# Fitting a minibinder to RuvC

This site on the crossover junction endodeoxyribonuclease RuvC, from the PVC group, poses a problem of mixed chemistry. Valine, leucine and methionine side chains lie among lysines, arginines and glutamines. A binder has to cover the greasy groups without stranding the polar ones, which pay a price for leaving water.

Target sequence: MKVLGIDASLRGTGLAVIELEGSRLAARHWEVVKMPPKAPHSECLRTIRARMDAVLAEHRPAAAAVEGGFFFKNAKVAMVLGEVRGVAIASCAAAGVPVFEYSPRRAKQNVTGWGAAPKEQVAKMVKAVLGLAEIPPADATDAFALALCHAQTRRDVLPGEPI

Starting binder, 90 residues: PSFAEDLAELSDEEVEAVIAVLRIMARPGGRREAFEEILKHPVDSPAARLLARAVVGGDRMILELLELIEERPPNREPAREVYDEVVRRQ

Folding the sequences together gives this model.
Amino acid sequence: MKVLGIDASLRGTGLAVIELEGSRLAARHWEVVKMPPKAPHSECLRTIRARMDAVLAEHRPAAAAVEGGFFFKNAKVAMVLGEVRGVAIASCAAAGVPVFEYSPRRAKQNVTGWGAAPKEQVAKMVKAVLGLAEIPPADATDAFALALCHAQTRRDVLPGEPI
Amino acid sequence: PSFAEDLAELSDEEVEAVIAVLRIMARPGGRREAFEEILKHPVDSPAARLLARAVVGGDRMILELLELIEERPPNREPAREVYDEVVRRQ
């Protein structure tokens, strides 16, 4: 079973694919969709769509995991993240891949036992769990943590409904 | 790598250290303490990989790892003890 993790960001969306087979967890892909600071907003979204479609076509995951939750601190940031999420979710839907939401707290709890864990601890655990040669960039690490959260949720508890 | 592959890289003493962390996990409320113990080790080490996958994977993965460890004569008895503790805790 393959799971795609998506850490949505206008200029640094993390994409990560894991595969779970019995006790084996393997990283199959990761990337960060990096965009220049001055790249037009629409170009960022187009590039994210293109990378999403390519990753979905190549890896054909059974599910995607995206960061859920409500962002109250900055409406402008929340709107931009919603646009990126919308692009990613639409790409998944077009590929027939169900999308599930996980809070950052739940993803951190899953990989470290601590919902408020420092990002360094999250990164170390992701590296260890997947046997990665190096710690990936934070956006890819966060995408891995989301994918791992979904993979473990399907095994131990009832998953939520897809969005 | 598989559990068997990572186990093959460990000495019996290193496997004893793995069992000690799994015993922490078997205690009520021991999950966070087990993660803290894992993070004290180099994350590249086979021991850290084994422990991380077992503890993140939950009781089923922990029991699977302990079954493999039990196949090693020096580690059999302590592995069985922790196995029984995990089963009883469920």

Every structure here, and every gain, loss or tie, is a computational estimate rather than a measurement. Each design is made from, and compared with, the template, meaning the best binder up to that point. Mutations are always in the binder.

## Helices 3, 4 and 5 across the site

Problem: Are F3A, F35W, A52H and M61R together favourable for binding?

Solution: No, they are predicted to be very unfavourable. In the template, F35 in helix 3 covers target V111, T112, G113 and M125, and A52 in helix 4 sits against target A128 and V129. F3 and M61 touch target S23, and M61 also meets target R155. The mutant has no reliable modelled placement. Crowding by tryptophan or histidine is plausible, as is repulsion between the new arginine and R155.

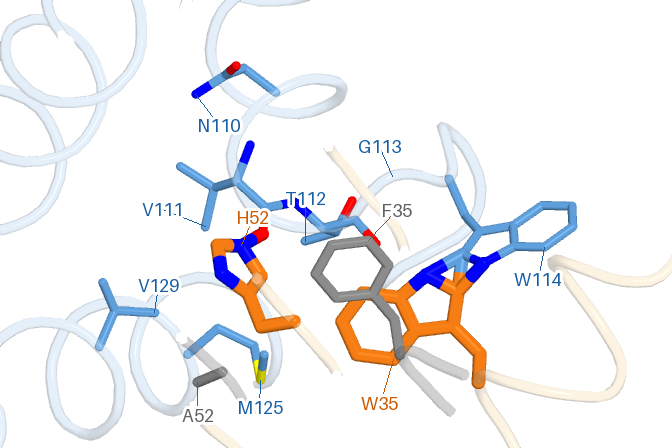
F35W and A52H near target V111, M125 and V129, with old side chains gray, new ones orange and target residues blue. Throughout, dashed lines are the polar contacts of just the one model drawn; the description keeps to bonds found in a majority of the models.

Problem: Suppose we swap in L39E, D44E, R49I and R60K. Is that an upgrade?

Solution: No, it is a large predicted downgrade, and the binder's position becomes uncertain. D44 and R49 only graze the target, and R60K keeps a positive charge where the template has one near target R155. L39E is the likeliest suspect, since it puts a carboxylate where a helix 3 leucine lies against target Q121, K124 and M125.

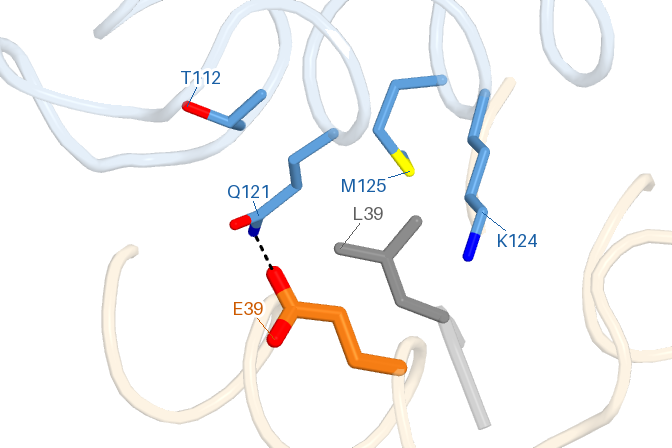
L39E near target Q121, K124 and M125.

Problem: After E5Y, R32I, V56I and E64D, does predicted binding go down?

Solution: Yes, sharply, and again no dependable complex emerges. In the template, E5 brushes target R24, R32 leans on target W114, V56 nestles among target V111, V129 and Q152, and E64 hydrogen-bonds to target S23. Isoleucine may overfill the valine's space, or aspartate may fall short of S23, but the causes cannot be separated.

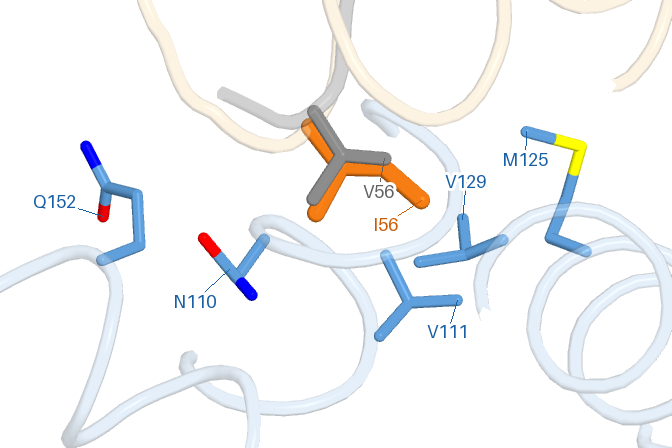
V56I near target V111, V129 and Q152.

## The end of helix 4 and the middle of helix 3

Problem: Is V56T with G57N a favourable change?

Solution: No, the prediction is unfavourable. At the end of helix 4, T56 keeps target V111 and hydrogen-bonds to target Q152, but loses V129. N57 rests against Q152, which the glycine only skims, and binder R53 picks up target L25. The new polar contacts apparently do not repay the lost nonpolar one or the added bulk at position 57.

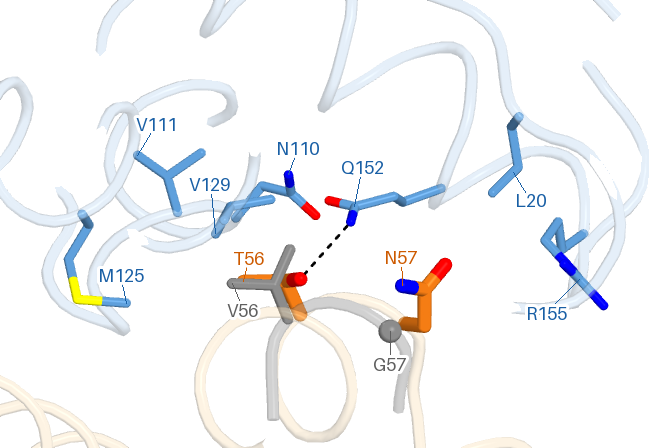
V56T and G57N near target V111, V129 and Q152.

Problem: Would F3G with F35W be an upgrade?

Solution: No, it is a steep computed downgrade, with no trustworthy placement. Glycine removes the ring that touches target S23 and may loosen helix 1. Both designs containing F35W fare badly, which suggests that tryptophan is too large for the patch around target V111 and M125, though both also change F3.

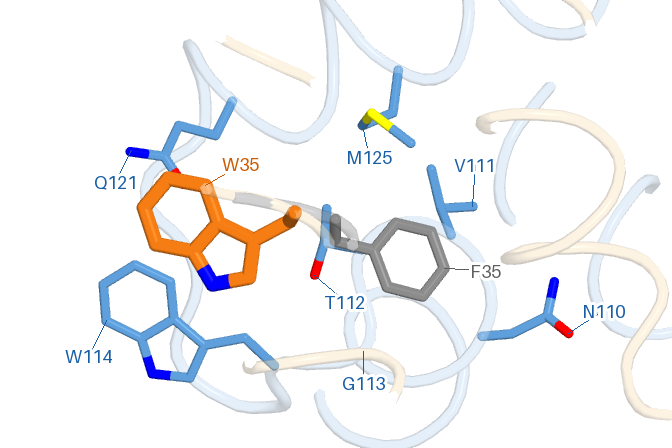
F35W near target V111, T112, G113 and M125.

Problem: After G57H, does predicted binding go down?

Solution: Yes, it goes down. The glycine lies just within reach of target Q152 and D156, whereas histidine extends to target L25. Binder R53 gains a hydrogen bond to the backbone of target S23, but V56 loses Q152. As with asparagine, a side chain here may disturb how helix 4 sits.

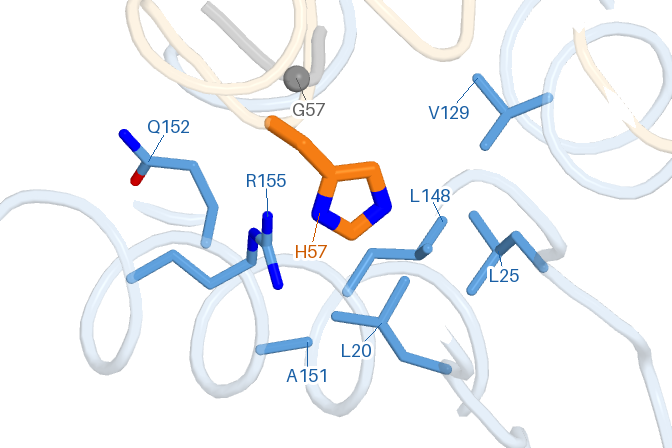
G57H near target L25, Q152 and R155.

## The face around target M125

Problem: Are F3A, F35A, V43L and V55F together favourable?

Solution: Yes, they are predicted to be favourable, and this design becomes the template. A35 keeps only target T112. F55, replacing a helix 4 valine with no lasting contact, takes over the whole patch that F35 covered: target V111, T112, G113 and M125. The alanine probably makes room for a ring arriving from the neighbouring helix.

In the loop, L43 keeps target K124 and K127, while A3 lets go of target S23. Binder R53 gains hydrogen bonds to the backbone of target L25 and V129. The credit belongs to the set, since none of these mutations is tested alone.

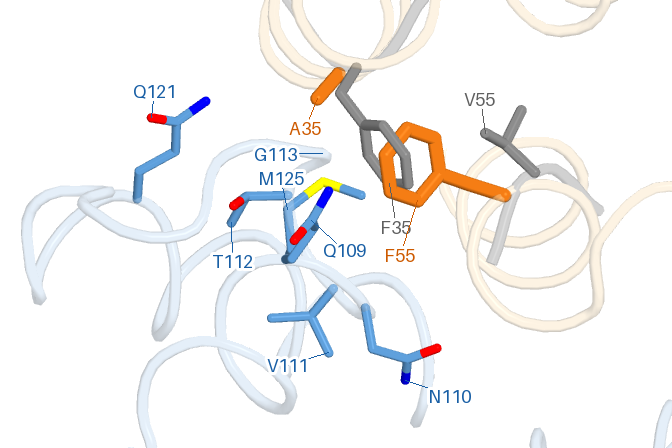
F35A and V55F near target V111, T112, G113 and M125.

Problem: Suppose we introduce L39M, L43F, V56A and M61W. Is that an upgrade?

Solution: No, it is a large predicted downgrade. M39, F43 and W61 keep their predecessors' partners, and A35 gains target M125. However, A56 gives up target V111, though its backbone bonds to target Q152, and binder R53 loses its hold on target L25 and V129. A smaller residue at 56 and bulkier ones elsewhere may unsettle helix 4.

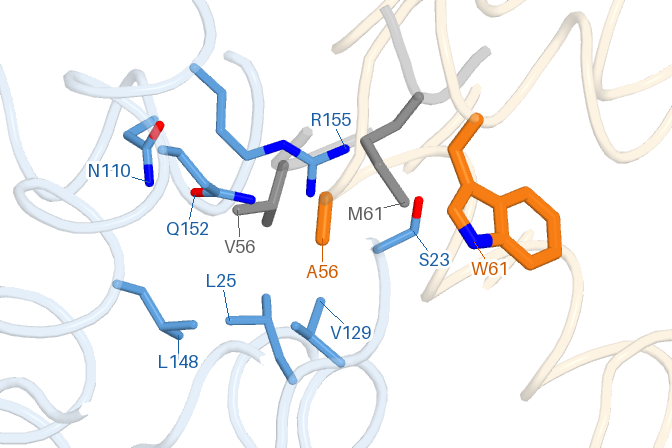
V56A and M61W near target S23, V129 and Q152.

Problem: After S2A and L39F, does predicted binding go down?

Solution: Yes, it falls. Near the N-terminus, A2 drops the serine's faint contact with target R24. F39 meets the same target Q121, K124 and M125 as leucine, but A35 loses target T112 and V56 loses target V111. The rigid ring may prop the binder away from that patch.

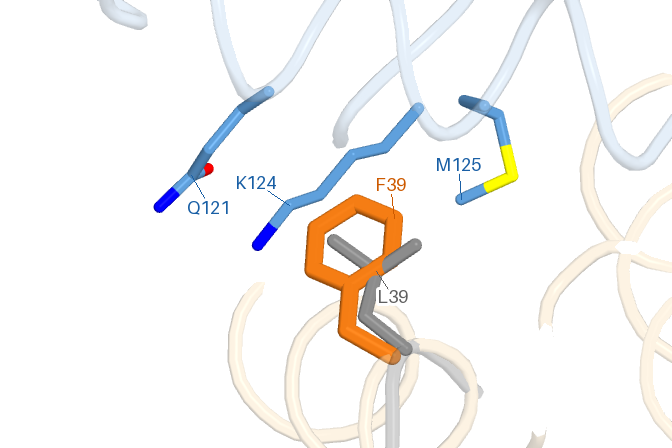
L39F near target Q121, K124 and M125.

## The strand at target R24 and L25

Problem: Is R49S a favourable change?

Solution: It is predicted to be neutral, so the template stays. R49 in helix 4 only skims target A128, V129 and G131, and serine makes no lasting contact. A35 gains target M125, while binder R53 loses its links to target L25 and V129. The contacts do not explain why that loss costs so little.

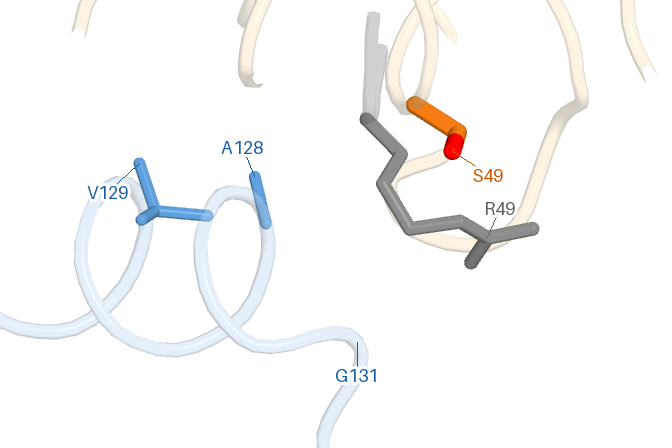
R49S near target A128, V129 and G131.

Problem: Would R53Q be an upgrade?

Solution: Yes, it is a predicted upgrade and becomes the template. From helix 4, glutamine keeps the arginine's hydrogen bonds to the backbone of target L25 and V129. It also lies against target R24 and L25 and hydrogen-bonds to R24. A neutral amide can both donate and accept hydrogen bonds, and probably approaches R24 more easily than another arginine can.

The backbone of binder P1 now bonds to R24 too, and V56 reaches L25, although binder R49 comes close to R24's like charge.

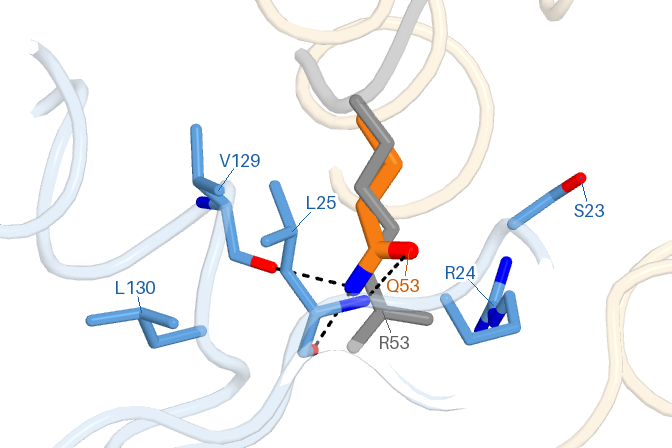
R53Q near target R24, L25 and V129.

Problem: After D6E and M61A, does predicted binding go down?

Solution: No, it goes up, and this pair is carried into the template. E6 in helix 1 keeps the salt bridge to target R24 with a longer arm. A61 in helix 5 leaves target S23 and only grazes target R155. Binder R49 now hydrogen-bonds to the backbone of target L25 and V129 and meets target L130, while Q53 loses its side-on contact with V129. Either mutation could be allowing this rearrangement.

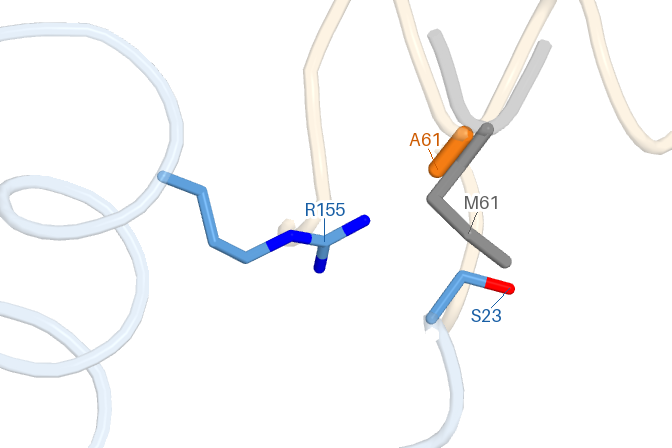
M61A near target S23 and R155.

Problem: Are S2W, A3Y, R32I and E64H together favourable?

Solution: No, they are very unfavourable in the prediction. W2 settles against target R24, but P1, position 3 and Q53 each lose a contact with it, so the tryptophan may be displacing better partners. H64 forfeits the hydrogen bond to target S23. I32 still touches target W114, and Q53 regains target V129 while A35 loses target M125.

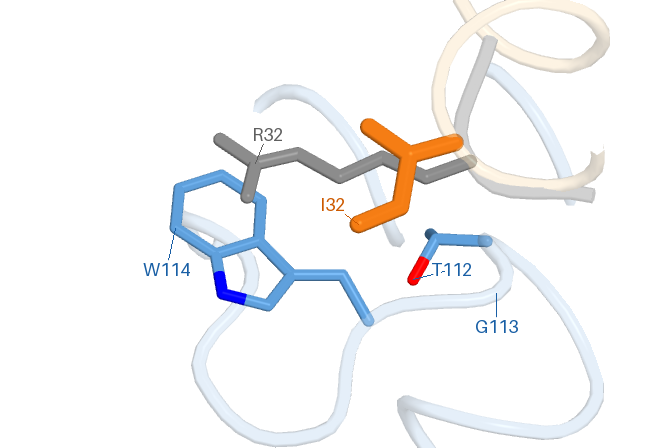
R32I near target T112, G113 and W114.

## The helices at target A128 and N110

Problem: Suppose we swap in A52R. Is that an upgrade?

Solution: No, it is a large predicted downgrade. Arginine keeps the alanine's contacts with target A128 and V129 and adds a hydrogen bond to the A128 backbone. Yet I38 loses target M125, L39 loses target Q121, and L43 loses target K124. The long side chain seems to wedge helix 3 and its following loop away from the target.

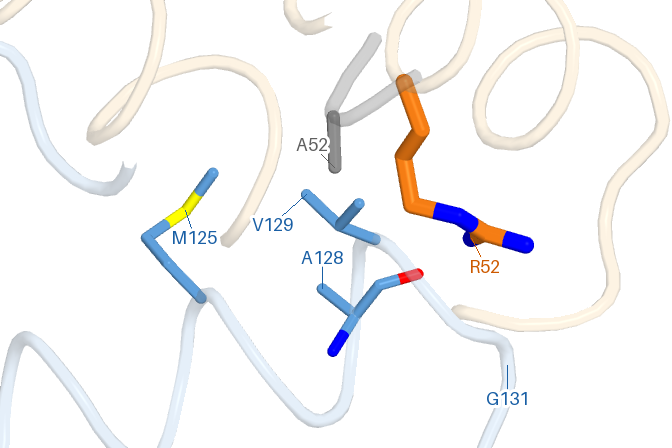
A52R near target M125, A128 and V129.

Problem: After R31Q, does predicted binding go down?

Solution: No, it stays about level, and the template is kept. R31 in helix 3 hydrogen-bonds to the backbone of target N110, whereas glutamine only brushes target T112 and G113. That bond seems worth little, perhaps because water can replace it.

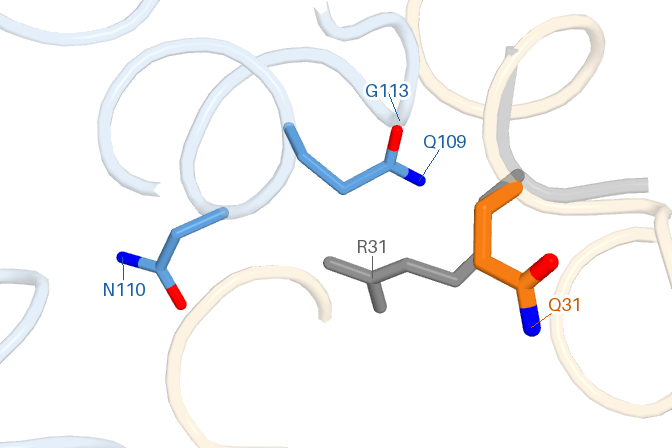
R31Q near target Q109, N110 and G113.

Problem: Are R31K, R32A, L43M and Q53D together favourable?

Solution: No, they are predicted to be very unfavourable. K31 loses target N110, A32 loses target W114, and M43 trades target K127 for A128. D53 forms a salt bridge with target R24 but abandons the backbone of target L25 and V129, to which a carboxylate cannot donate hydrogen bonds. Binder R49 also loses target V129 and L130, and V56 loses target V111. The new charge pair apparently cannot offset these losses.

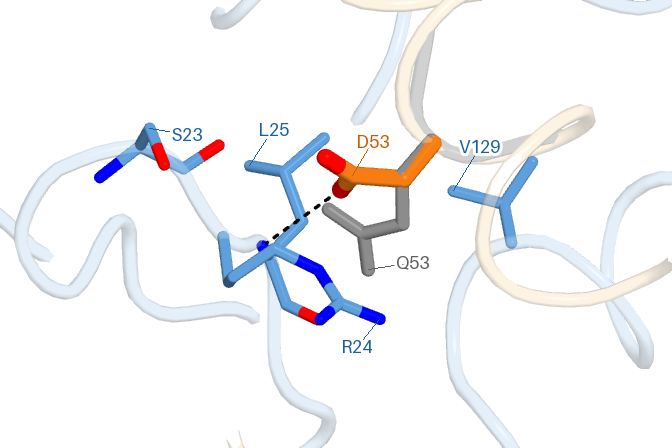
Q53D near target R24, L25 and V129.

## The whole interface

The best design carries F3A, D6E, F35A, V43L, R53Q, V55F and M61A. It is predicted to bind far better than the starting binder, and its interface is modelled with confidence.

Final sequence: PSAAEELAELSDEEVEAVIAVLRIMARPGGRREAAEEILKHPLDSPAARLLAQAFVGGDRAILELLELIEERPPNREPAREVYDEVVRRQ

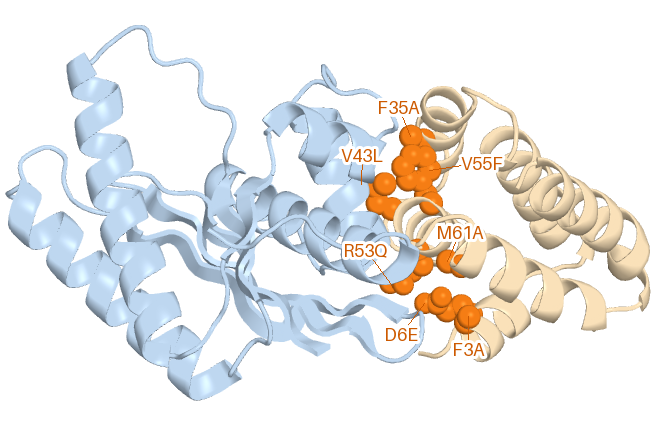
The final complex, with the target pale blue, the binder pale orange and side chains that differ from the start shown as orange spheres.

The predictions favor a close nonpolar fit over target V111, T112, M125 and V129. In the best design, binder F55 supplies the aromatic ring, with a small A35 making room and I38 and V56 alongside. Leucines at 39 and 43 lie against target K124 and its neighbours. Position 52 does best as alanine, and 57 as glycine.

At the target's strand, the predictions favor a neutral hydrogen-bonding side chain at 53, with glutamine engaging both R24 and the exposed backbone. The best design adds an acidic E6 opposite R24, backbone bonds from R49 and a bond from E64 to target S23, though their separate worth is unknown. Position 31 tolerates glutamine.

The clearest things to avoid are arginine at 52 and histidine at 57. Tryptophan at 35 and replacements for L39 or V56 are also suspect, but appear only alongside other mutations. A new hydrogen bond or salt bridge is not expected to help when it comes at the cost of the surrounding fit.